# Tuning a minibinder against a clostridial tautomerase-domain protein

A phenylalanine on one of the target's helices is the landmark of this site, with a proline, leucines and several charged side chains nearby. The target is a 4-oxalocrotonate tautomerase domain-containing protein from Clostridia, and the binder is a 93-residue miniprotein.

Target sequence: MPVVKIHISSTVLPFQKPLLVKEVRNSLVELLNIDEQIGQVILYEALPQLRNAHESRNSNFVYVEIVMYPGRSPEIKKTLLQRVCSLVSKYIEIEIKDINSCIIEIPPENWYGGITYS

Starting binder: GIEVIVEVAGETIRIELQPKTNKHLKSVMDVELEIYKQFVDAMQEIRKRLGFKSLEAYKAVVEAAGRRVYRTVQRMRRSGELQRFLDAVLRNN

Modelled complex:
């Protein structure tokens, strides 16, 4: 724990995808001060015709979900969201205004699994 | 070492990797990603200096140059060049 889900259009260049997920995981380890073995990032792609938003929004809009335990300060959570959005903007070449992101806090009693516990 | 050169927006991007300065690389995928990371970083610096007209103009340039870098790196992977570089990295660790 945590887990980051990043939802993008499938039109993104092949090499940008693994760069994004690697840099996001590095940011989790750094900003949350967790063991380097912790944290998972999953990229989800959809074909353009399976994505919809109002025409005023960039068709390559991105949605990010960060699932984590509660207990981090609002400041750390804000910094984490801003860092992930910055990385998405850098590697997907999209403006911050076209990235929506959120933190979903899951109490420990609602989480199970993992090989490594820290 | 590895050398990838690409011309973009009137600039020359030279990506060079040497085994002794890249000891942290552990797989061929890591070598590929390091090349791509240096390309993206170089493009971000060009963007800051040249001030592209729009995000779409910048994106078009990155996509065109990025496809050339990608093809070059994939050719290096298929030829074994990336593996030979990684072998040299591992010998220096």
């Amino acid at each position: 724990m945590p887990v980051v889900k990043i939802h993008i259009s499938s039109t993104v260049l092949p090499f940008q995808k693994p760069l994004l997920v690697k840099e996001v995981r590095n940011s989790l380890v750094e900003l949350l001060n967790i063991d380097e073995q912790i944290g998972q990032v999953i990229l989800y792609e959809a074909l353009p015709q399976l994505r919809n938003a109002h025409e005023s929004r960039n068709s390559n809009f991105v949605y990010v979900e960060i699932v984590m335990y509660p207990g981090r300060s609002p400041e750390i959570k804000k910094t984490l969201l801003q860092r992930v959005c910055s990385l998405v903007s850098k590697y997907i070449e999209i403006e911050i205004k076209d990235i929506n992101s959120c933190i979903i806090e899951i109490p420990p009693e609602n989480w199970y699994g993992g090989i490594t516990y820290s | 070492g590895i050398e990838v050169i690409v011309e973009v927006a009137g600039e020359t991007i030279r990506i060079e990797l040497q085994p002794k300065t890249n000891k942290h690389l552990k797989s061929v995928m890591d070598v590929e990603l390091e090349i791509y990371k240096q390309f993206v970083d170089a493009m971000q610096e060009i963007r800051k200096r040249l001030g592209f007209k729009s995000l779409e103009a910048y994106k078009a340039v990155v996509e065109a140059a990025g496809r050339r870098v990608y093809r070059t790196v994939q050719r290096m992977r298929r030829s074994g060049e990336l593996q030979r570089f990684l072998d040299a990295v591992l010998r220096n660790n």

All structures and binding effects here come from computation, and none is an experimental measurement.

That phenylalanine is the target's Phe15, which starts out against the binder's Tyr36, Phe39 and Tyr70. Binder helix 1 also reaches target Pro18, Lys22, Lys90 and Tyr91, while helix 2 meets the loop residues Leu13 and Glu93. Every edit is on the binder, and each variant is built on and compared with the reference, meaning the best design so far.

## 1. D30W + V40W

In helix 1, binder Asp30 forms a salt bridge with target Lys22, and Val40 rests against target Lys90 and Tyr91. The pair is predicted to be deleterious. No reliable bound structure emerges. Losing the charge pair or crowding the space around Val40 could each be responsible.

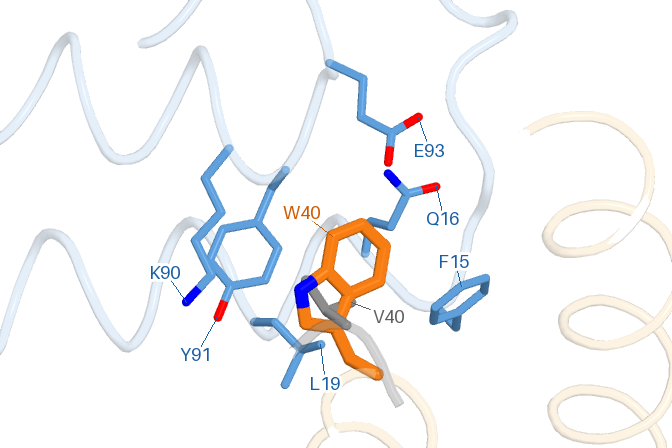
V40W near target Leu19, Lys90 and Tyr91, with the old side chain gray, the new one orange and target residues blue. These views use one predicted model apiece and draw its polar contacts as dashes; the description keeps to bonds found in a majority of the models.

## 2. M29N + E32M + Y36F + Q44K

Within helix 1, Met29 and Glu32 have no lasting target contact, Tyr36 leans on target Phe15, and Gln44 grazes target Lys90. This set is predicted to be strongly deleterious, and its placement is uncertain. Lys44 might repel the target's lysine, although the lost tyrosine hydroxyl or the other edits could matter too.

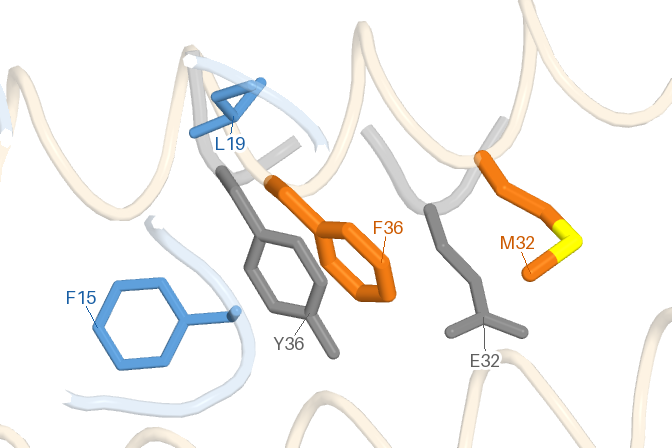
Y36F and E32M with target Phe15 and Leu19.

## 3. L55W + K59H

On helix 2, Leu55 contacts target Glu93 and Ile94, and Lys59 lies against Glu93. The predicted effect is deleterious, with no trustworthy docking. Histidine is shorter than lysine and mostly uncharged, so it may suit the glutamate less well, while tryptophan may overfill position 55.

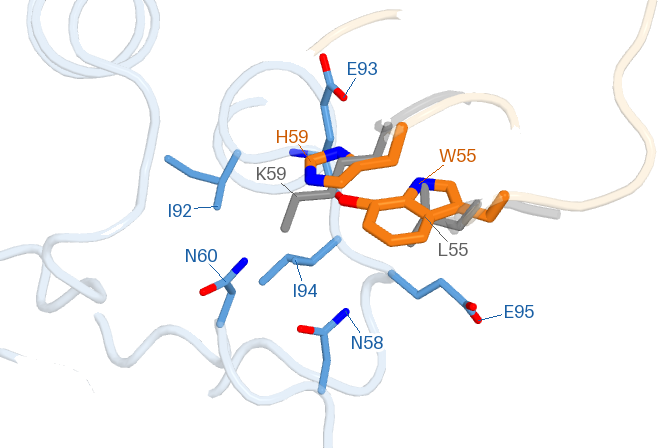
L55W and K59H beside target Glu93, Ile94 and Glu95.

## 4. M29Q

Binder Met29 has no steady partner on the target. Swapping it for glutamine is predicted to be neutral, so the reference stays. Gln29 only brushes target Pro18, which suggests a peripheral position that accepts either a polar or a greasy side chain.

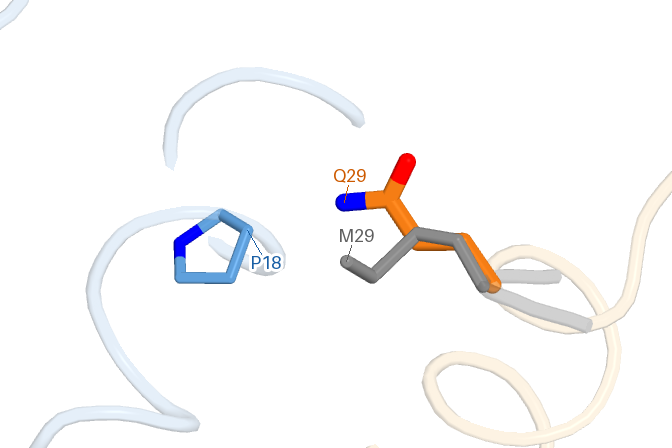
M29Q next to target Pro18.

## 5. L33I + K37Y + F39I + G66L

Leu33 sits against target Pro18 and Lys22, and Lys37 lightly touches Leu19, Glu23 and Tyr91. Binder Phe39 presses on target Phe15, which Gly66 just reaches from helix 2. Together the edits are predicted to be strongly deleterious, and the model cannot settle on a complex. Removing a ring and adding bulk near Phe15 may spoil the fit, but no edit is isolated.

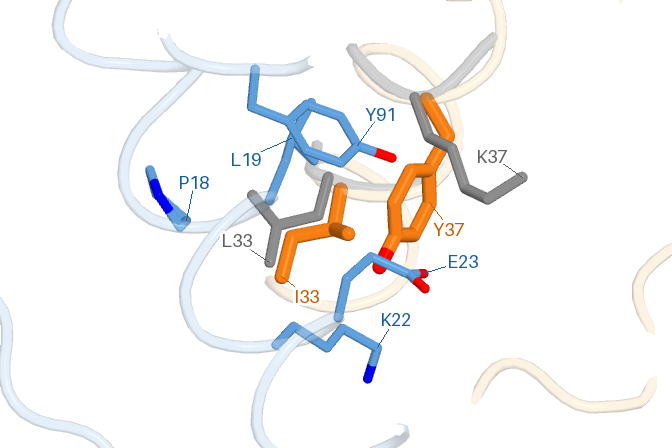
K37Y and L33I facing target Pro18, Leu19, Lys22, Glu23 and Tyr91.

## 6. L55H + K59Y

Binder Leu55 and Lys59 both flank target Glu93, with the leucine also reaching Ile94. Putting these rings in their place is predicted to be deleterious and leaves the binding mode unresolved. As in variant 3, a flexible cation and an aliphatic side chain disappear together, and either loss could count.

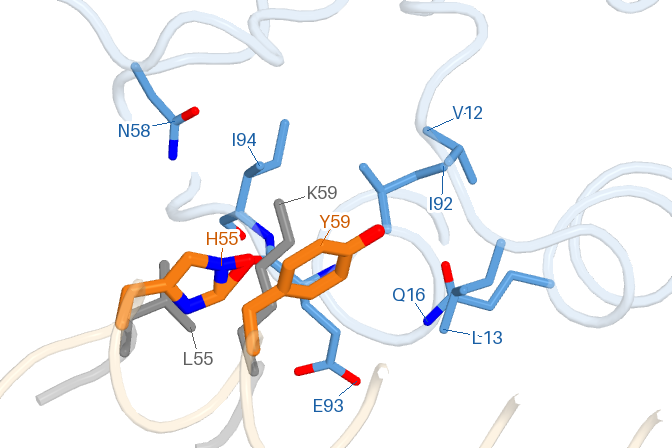
L55H and K59Y near target Asn58, Glu93 and Ile94.

## 7. L33F + D41S + E56D + Y70L

Leu33 contacts target Pro18 and Lys22, and Asp41 pairs with target Lys90. On helix 2, Glu56 skims target Asn58, and Tyr70 covers Pro14 and Phe15. The prediction is strongly deleterious, without a dependable structure. A broken salt bridge and an oversized residue 33 are plausible causes among the four edits.

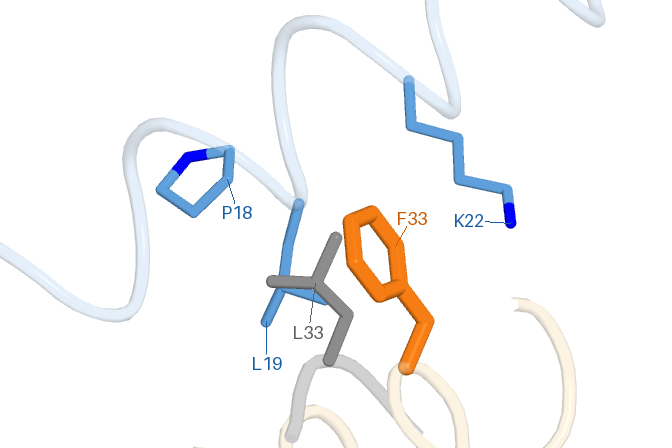
L33F with target Pro18, Leu19 and Lys22.

## 8. K37V + Y70N

Lys37 has glancing contacts with target Leu19, Glu23 and Tyr91, while Tyr70 lies over target Pro14 and Phe15. This variant is predicted to be strongly deleterious, and it cannot be placed with confidence. Valine and asparagine are both relatively poor helix formers, so the cost might involve the binder's own helices as well as lost contacts.

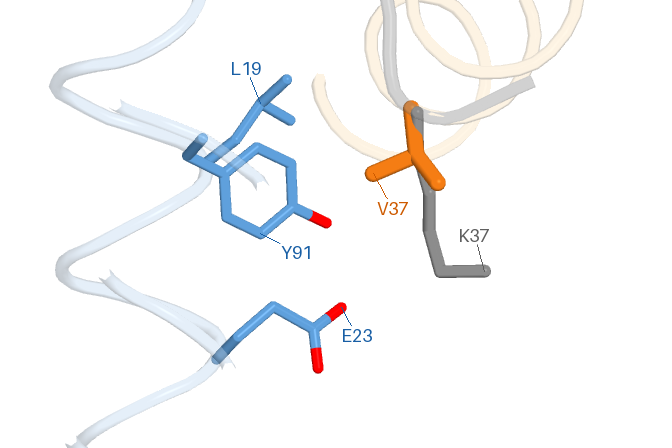
K37V opposite target Leu19, Glu23 and Tyr91.

## 9. K59R

Binder Lys59 lies along target Glu93. Arginine here is predicted to be beneficial, and the variant becomes the reference. Arg59 keeps the same partner, so the contacts alone do not explain the gain. Its longer reach and broad guanidinium group may complement the acidic loop better.

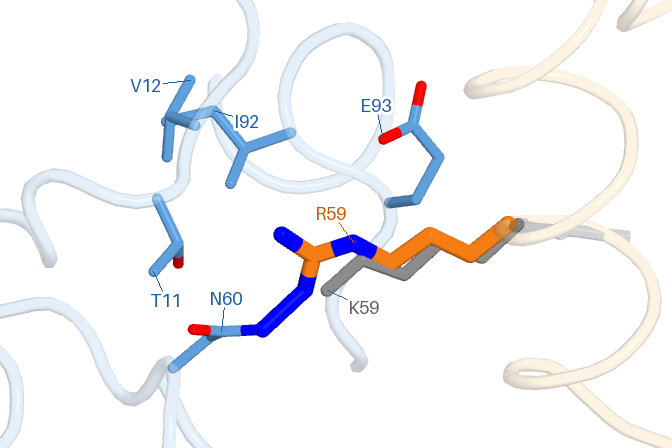
K59R beside target Thr11, Asn60 and Glu93.

## 10. L33K + E63M

Leu33 now nestles against target Pro18, Leu19 and Lys22, and Glu63 on helix 2 contacts target Leu13. The combination is predicted to be strongly deleterious, giving no credible complex. Lys33 would put a positive charge on a largely nonpolar patch beside another lysine, which makes it the likelier culprit, though it is not tested alone.

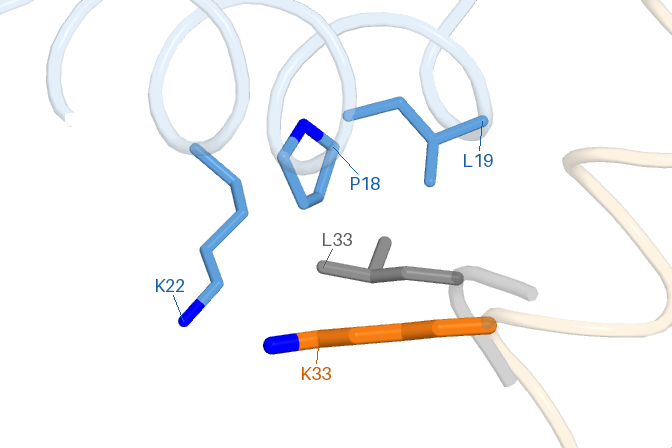
L33K facing target Pro18, Leu19 and Lys22.

## 11. D30Y + F39L

Asp30 makes the salt bridge to target Lys22, and Phe39 meets target Phe15. Changing both is predicted to be strongly deleterious, and the binder's position becomes uncertain. Leucine retains hydrophobicity but lacks a flat aromatic face, which Phe15 may need. The share due to Tyr30 is unknown.

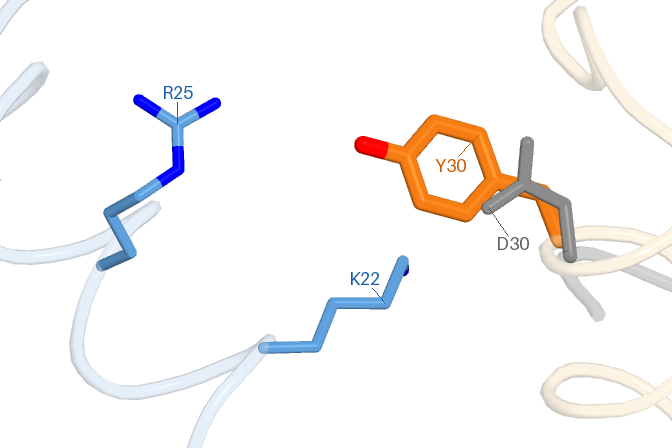
D30Y near target Lys22 and Arg25.

## 12. F39H + R67L

Phe39 adjoins target Phe15, while Arg67 on helix 2 only grazes target Leu13. A strongly deleterious effect is predicted, again without a reliable bound arrangement. Histidine keeps a ring at 39, but perhaps one too small and polar for this spot. Leu67 may contribute as well.

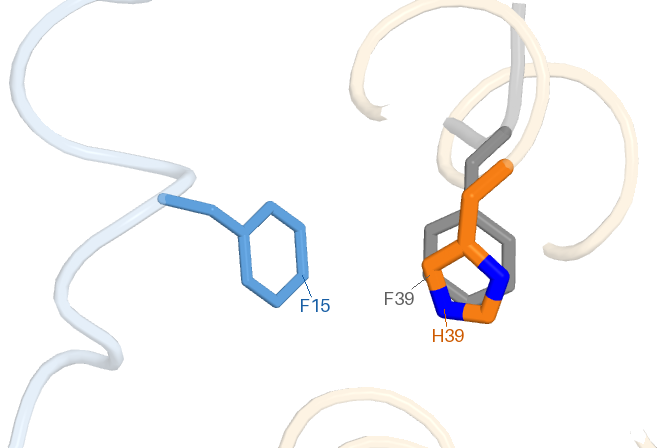
F39H beside target Phe15.

## 13. V62F + E63N

On helix 2, Val62 touches target Glu93, and Glu63 rests on target Leu13. The pair is predicted to be beneficial and is carried forward alongside Arg59.

Phe62 keeps the Glu93 contact and extends to target Phe15 and Gln16, whereas Asn63 has only slight contact with Leu13. The ring probably fills space between the target's helix and loop that valine cannot reach. Removing an acid from the neighborhood of Glu93 could also help, so neither edit gets sole credit.

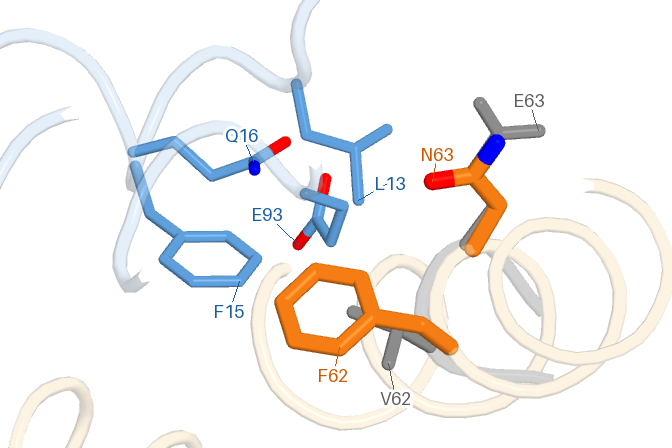
V62F and E63N with target Leu13, Phe15, Gln16 and Glu93.

## 14. F39H + V40L + L55F + F62Y

Phe39 contacts target Phe15, Val40 meets Lys90 and Tyr91, Leu55 touches Glu93, and Phe62 spans Phe15, Gln16 and Glu93. These edits are predicted to be strongly deleterious, and no convincing complex forms. Three side chains grow and two rings become more polar, so both crowding and buried polar groups are possible explanations.

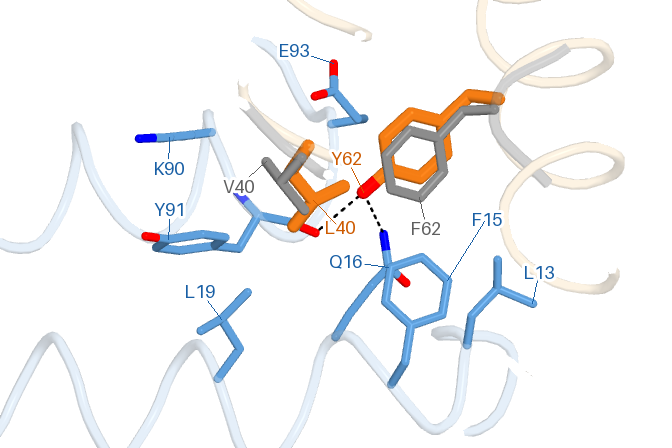
F62Y and V40L among target Phe15, Gln16, Lys90, Tyr91 and Glu93.

## 15. L33M + K37T + Q44M + R59K

In the current reference, Leu33 covers target Pro18, Leu19 and Lys22, and Lys37 forms a salt bridge with target Glu23. Gln44 lies against target Lys90, and Arg59 against Glu93. The set is predicted to be deleterious.

Met33 holds Pro18 and Leu19 but loses Lys22, and Thr37 gives up the salt bridge, only skimming Leu19 and Tyr91. Met44 grazes Lys90, while Lys59 makes faint contacts with target Thr11, Asn60 and Glu93. Binder Tyr36 gains target Leu19 and Phe62 gains Leu13, but these apparently fail to offset the losses. The result fits the preference for arginine in variant 9.

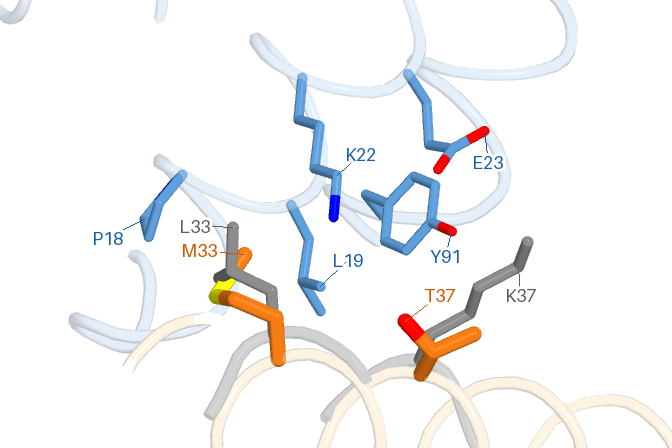
L33M and K37T opposite target Pro18, Leu19, Lys22, Glu23 and Tyr91.

## 16. M29Q + D30W + Y70A + D87E

Asp30 pairs with target Lys22, and Tyr70 covers target Pro14 and Phe15. Binder Met29 and, on helix 3, Asp87 make no sustained target contact. This combination is predicted to be beneficial, and all four edits enter the reference.

Trp30 lies against Lys22, perhaps using its indole to cover the lysine's hydrocarbon chain. Gln29 brushes Pro18, Ala70 just reaches Phe15, and Glu87 stays clear of the target. No edit is isolated here, but neither the Asp30 salt bridge nor the Tyr70 ring is essential in this background. That casts more suspicion on V40W in variant 1.

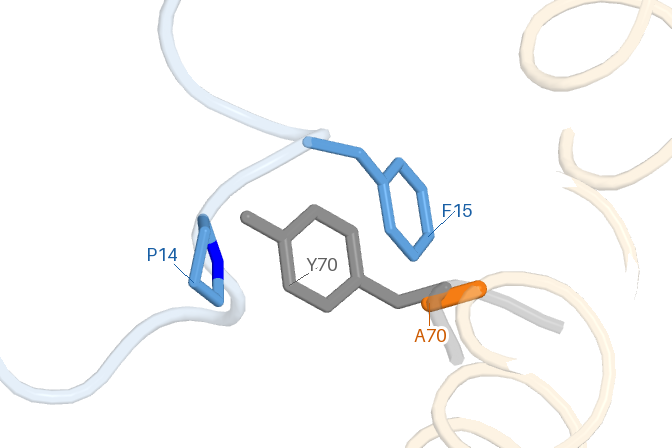
Y70A beside target Pro14 and Phe15.

## 17. F62H

Binder Phe62 bridges target Phe15, Gln16 and Glu93. On its own, the change to histidine is predicted to be strongly deleterious. His62 stays against Glu93 and hydrogen bonds to it, but lets go of Phe15 and Gln16, and binder Arg67 loses target Leu13. A large nonpolar ring seems to be worth much more here than an added hydrogen bond.

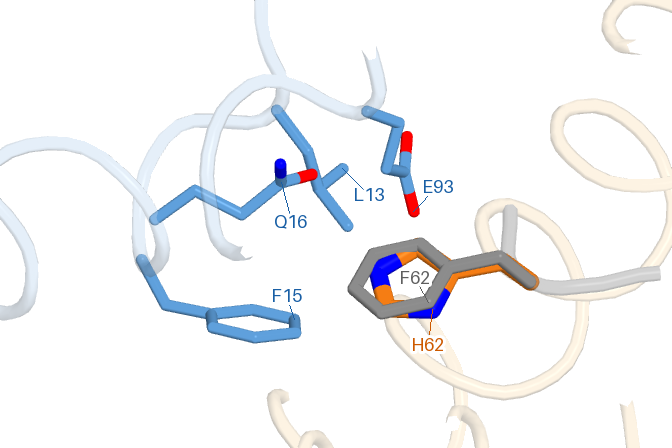
F62H with target Leu13, Phe15, Gln16 and Glu93.

## 18. F39I + V40T + L55Y + R67W

Phe39 rests on target Phe15, Val40 on Lys90 and Tyr91, Leu55 on Glu93, and Arg67 on Leu13. The predicted outcome is strongly deleterious, with the docking left in doubt. Like earlier losing variants, it removes Phe39 and puts a ring at 55, though the polar Thr40 or bulky Trp67 could also hurt.

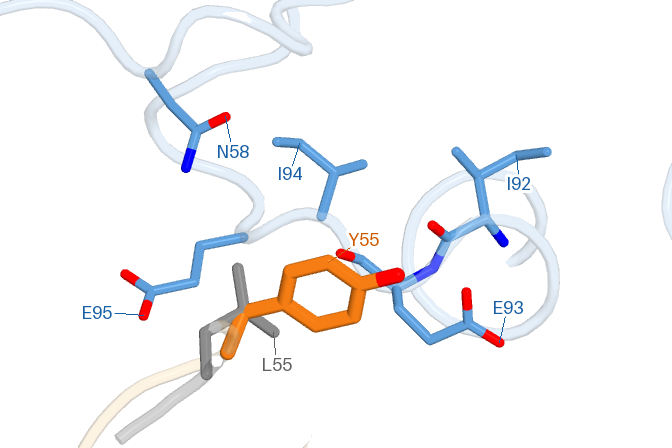
L55Y near target Asn58, Glu93 and Ile94, with the variant laid onto the earlier design's pose.

## 19. N63V

Binder Asn63 lightly touches target Leu13 and Gln16. Valine is predicted to be neutral, leaving the reference unchanged. Val63 just reaches Leu13, and binder Arg67 loses its contact with that residue. The asparagine's amide therefore seems to contribute little.

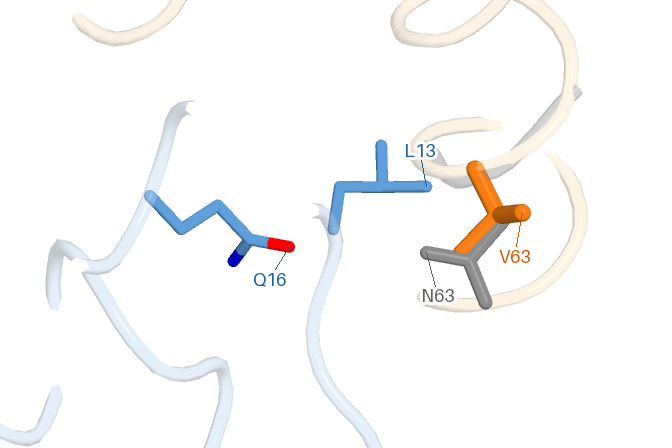
N63V near target Leu13 and Gln16.

## What this target wants from a binder

The best design is variant 16, which carries M29Q + D30W + K59R + V62F + E63N + Y70A + D87E. It is predicted to be far better than the start, with a confidently modelled interface.

Final binder: GIEVIVEVAGETIRIELQPKTNKHLKSVQWVELEIYKQFVDAMQEIRKRLGFKSLEAYRAVFNAAGRRVARTVQRMRRSGELQRFLEAVLRNN

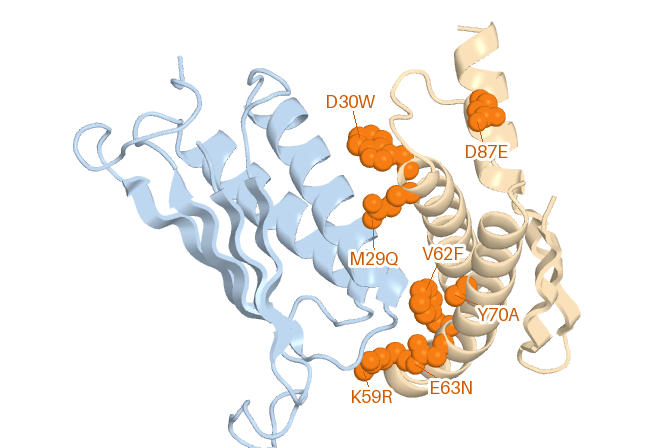
The whole final complex, with the target pale blue, the binder pale orange and side chains that differ from the start as orange spheres.

The predictions favor aromatic side chains around target Phe15, supplied by binder Tyr36, Phe39 and Phe62. The evidence is clearest at 62, where histidine alone is very costly. Every replacement of Phe39 also loses heavily, but always alongside other edits. At target Glu93, arginine is preferred to lysine at binder position 59, with Leu55 and Tyr58 nearby.

Along helix 1, the favored design places Leu33 on target Pro18, Leu19 and Lys22, Trp30 on Lys22, and Lys37 at Glu23. Compact Val40 meets target Lys90 and Tyr91, with Asp41 and Gln44 also engaging Lys90. Binder positions 29 and 63 look tolerant, and alanine is acceptable at 70.

The predictions argue most directly against histidine at 62. From combined edits, they also caution against losing Phe39, enlarging Val40, putting rings at 55 or 59, and placing a positive charge at 33.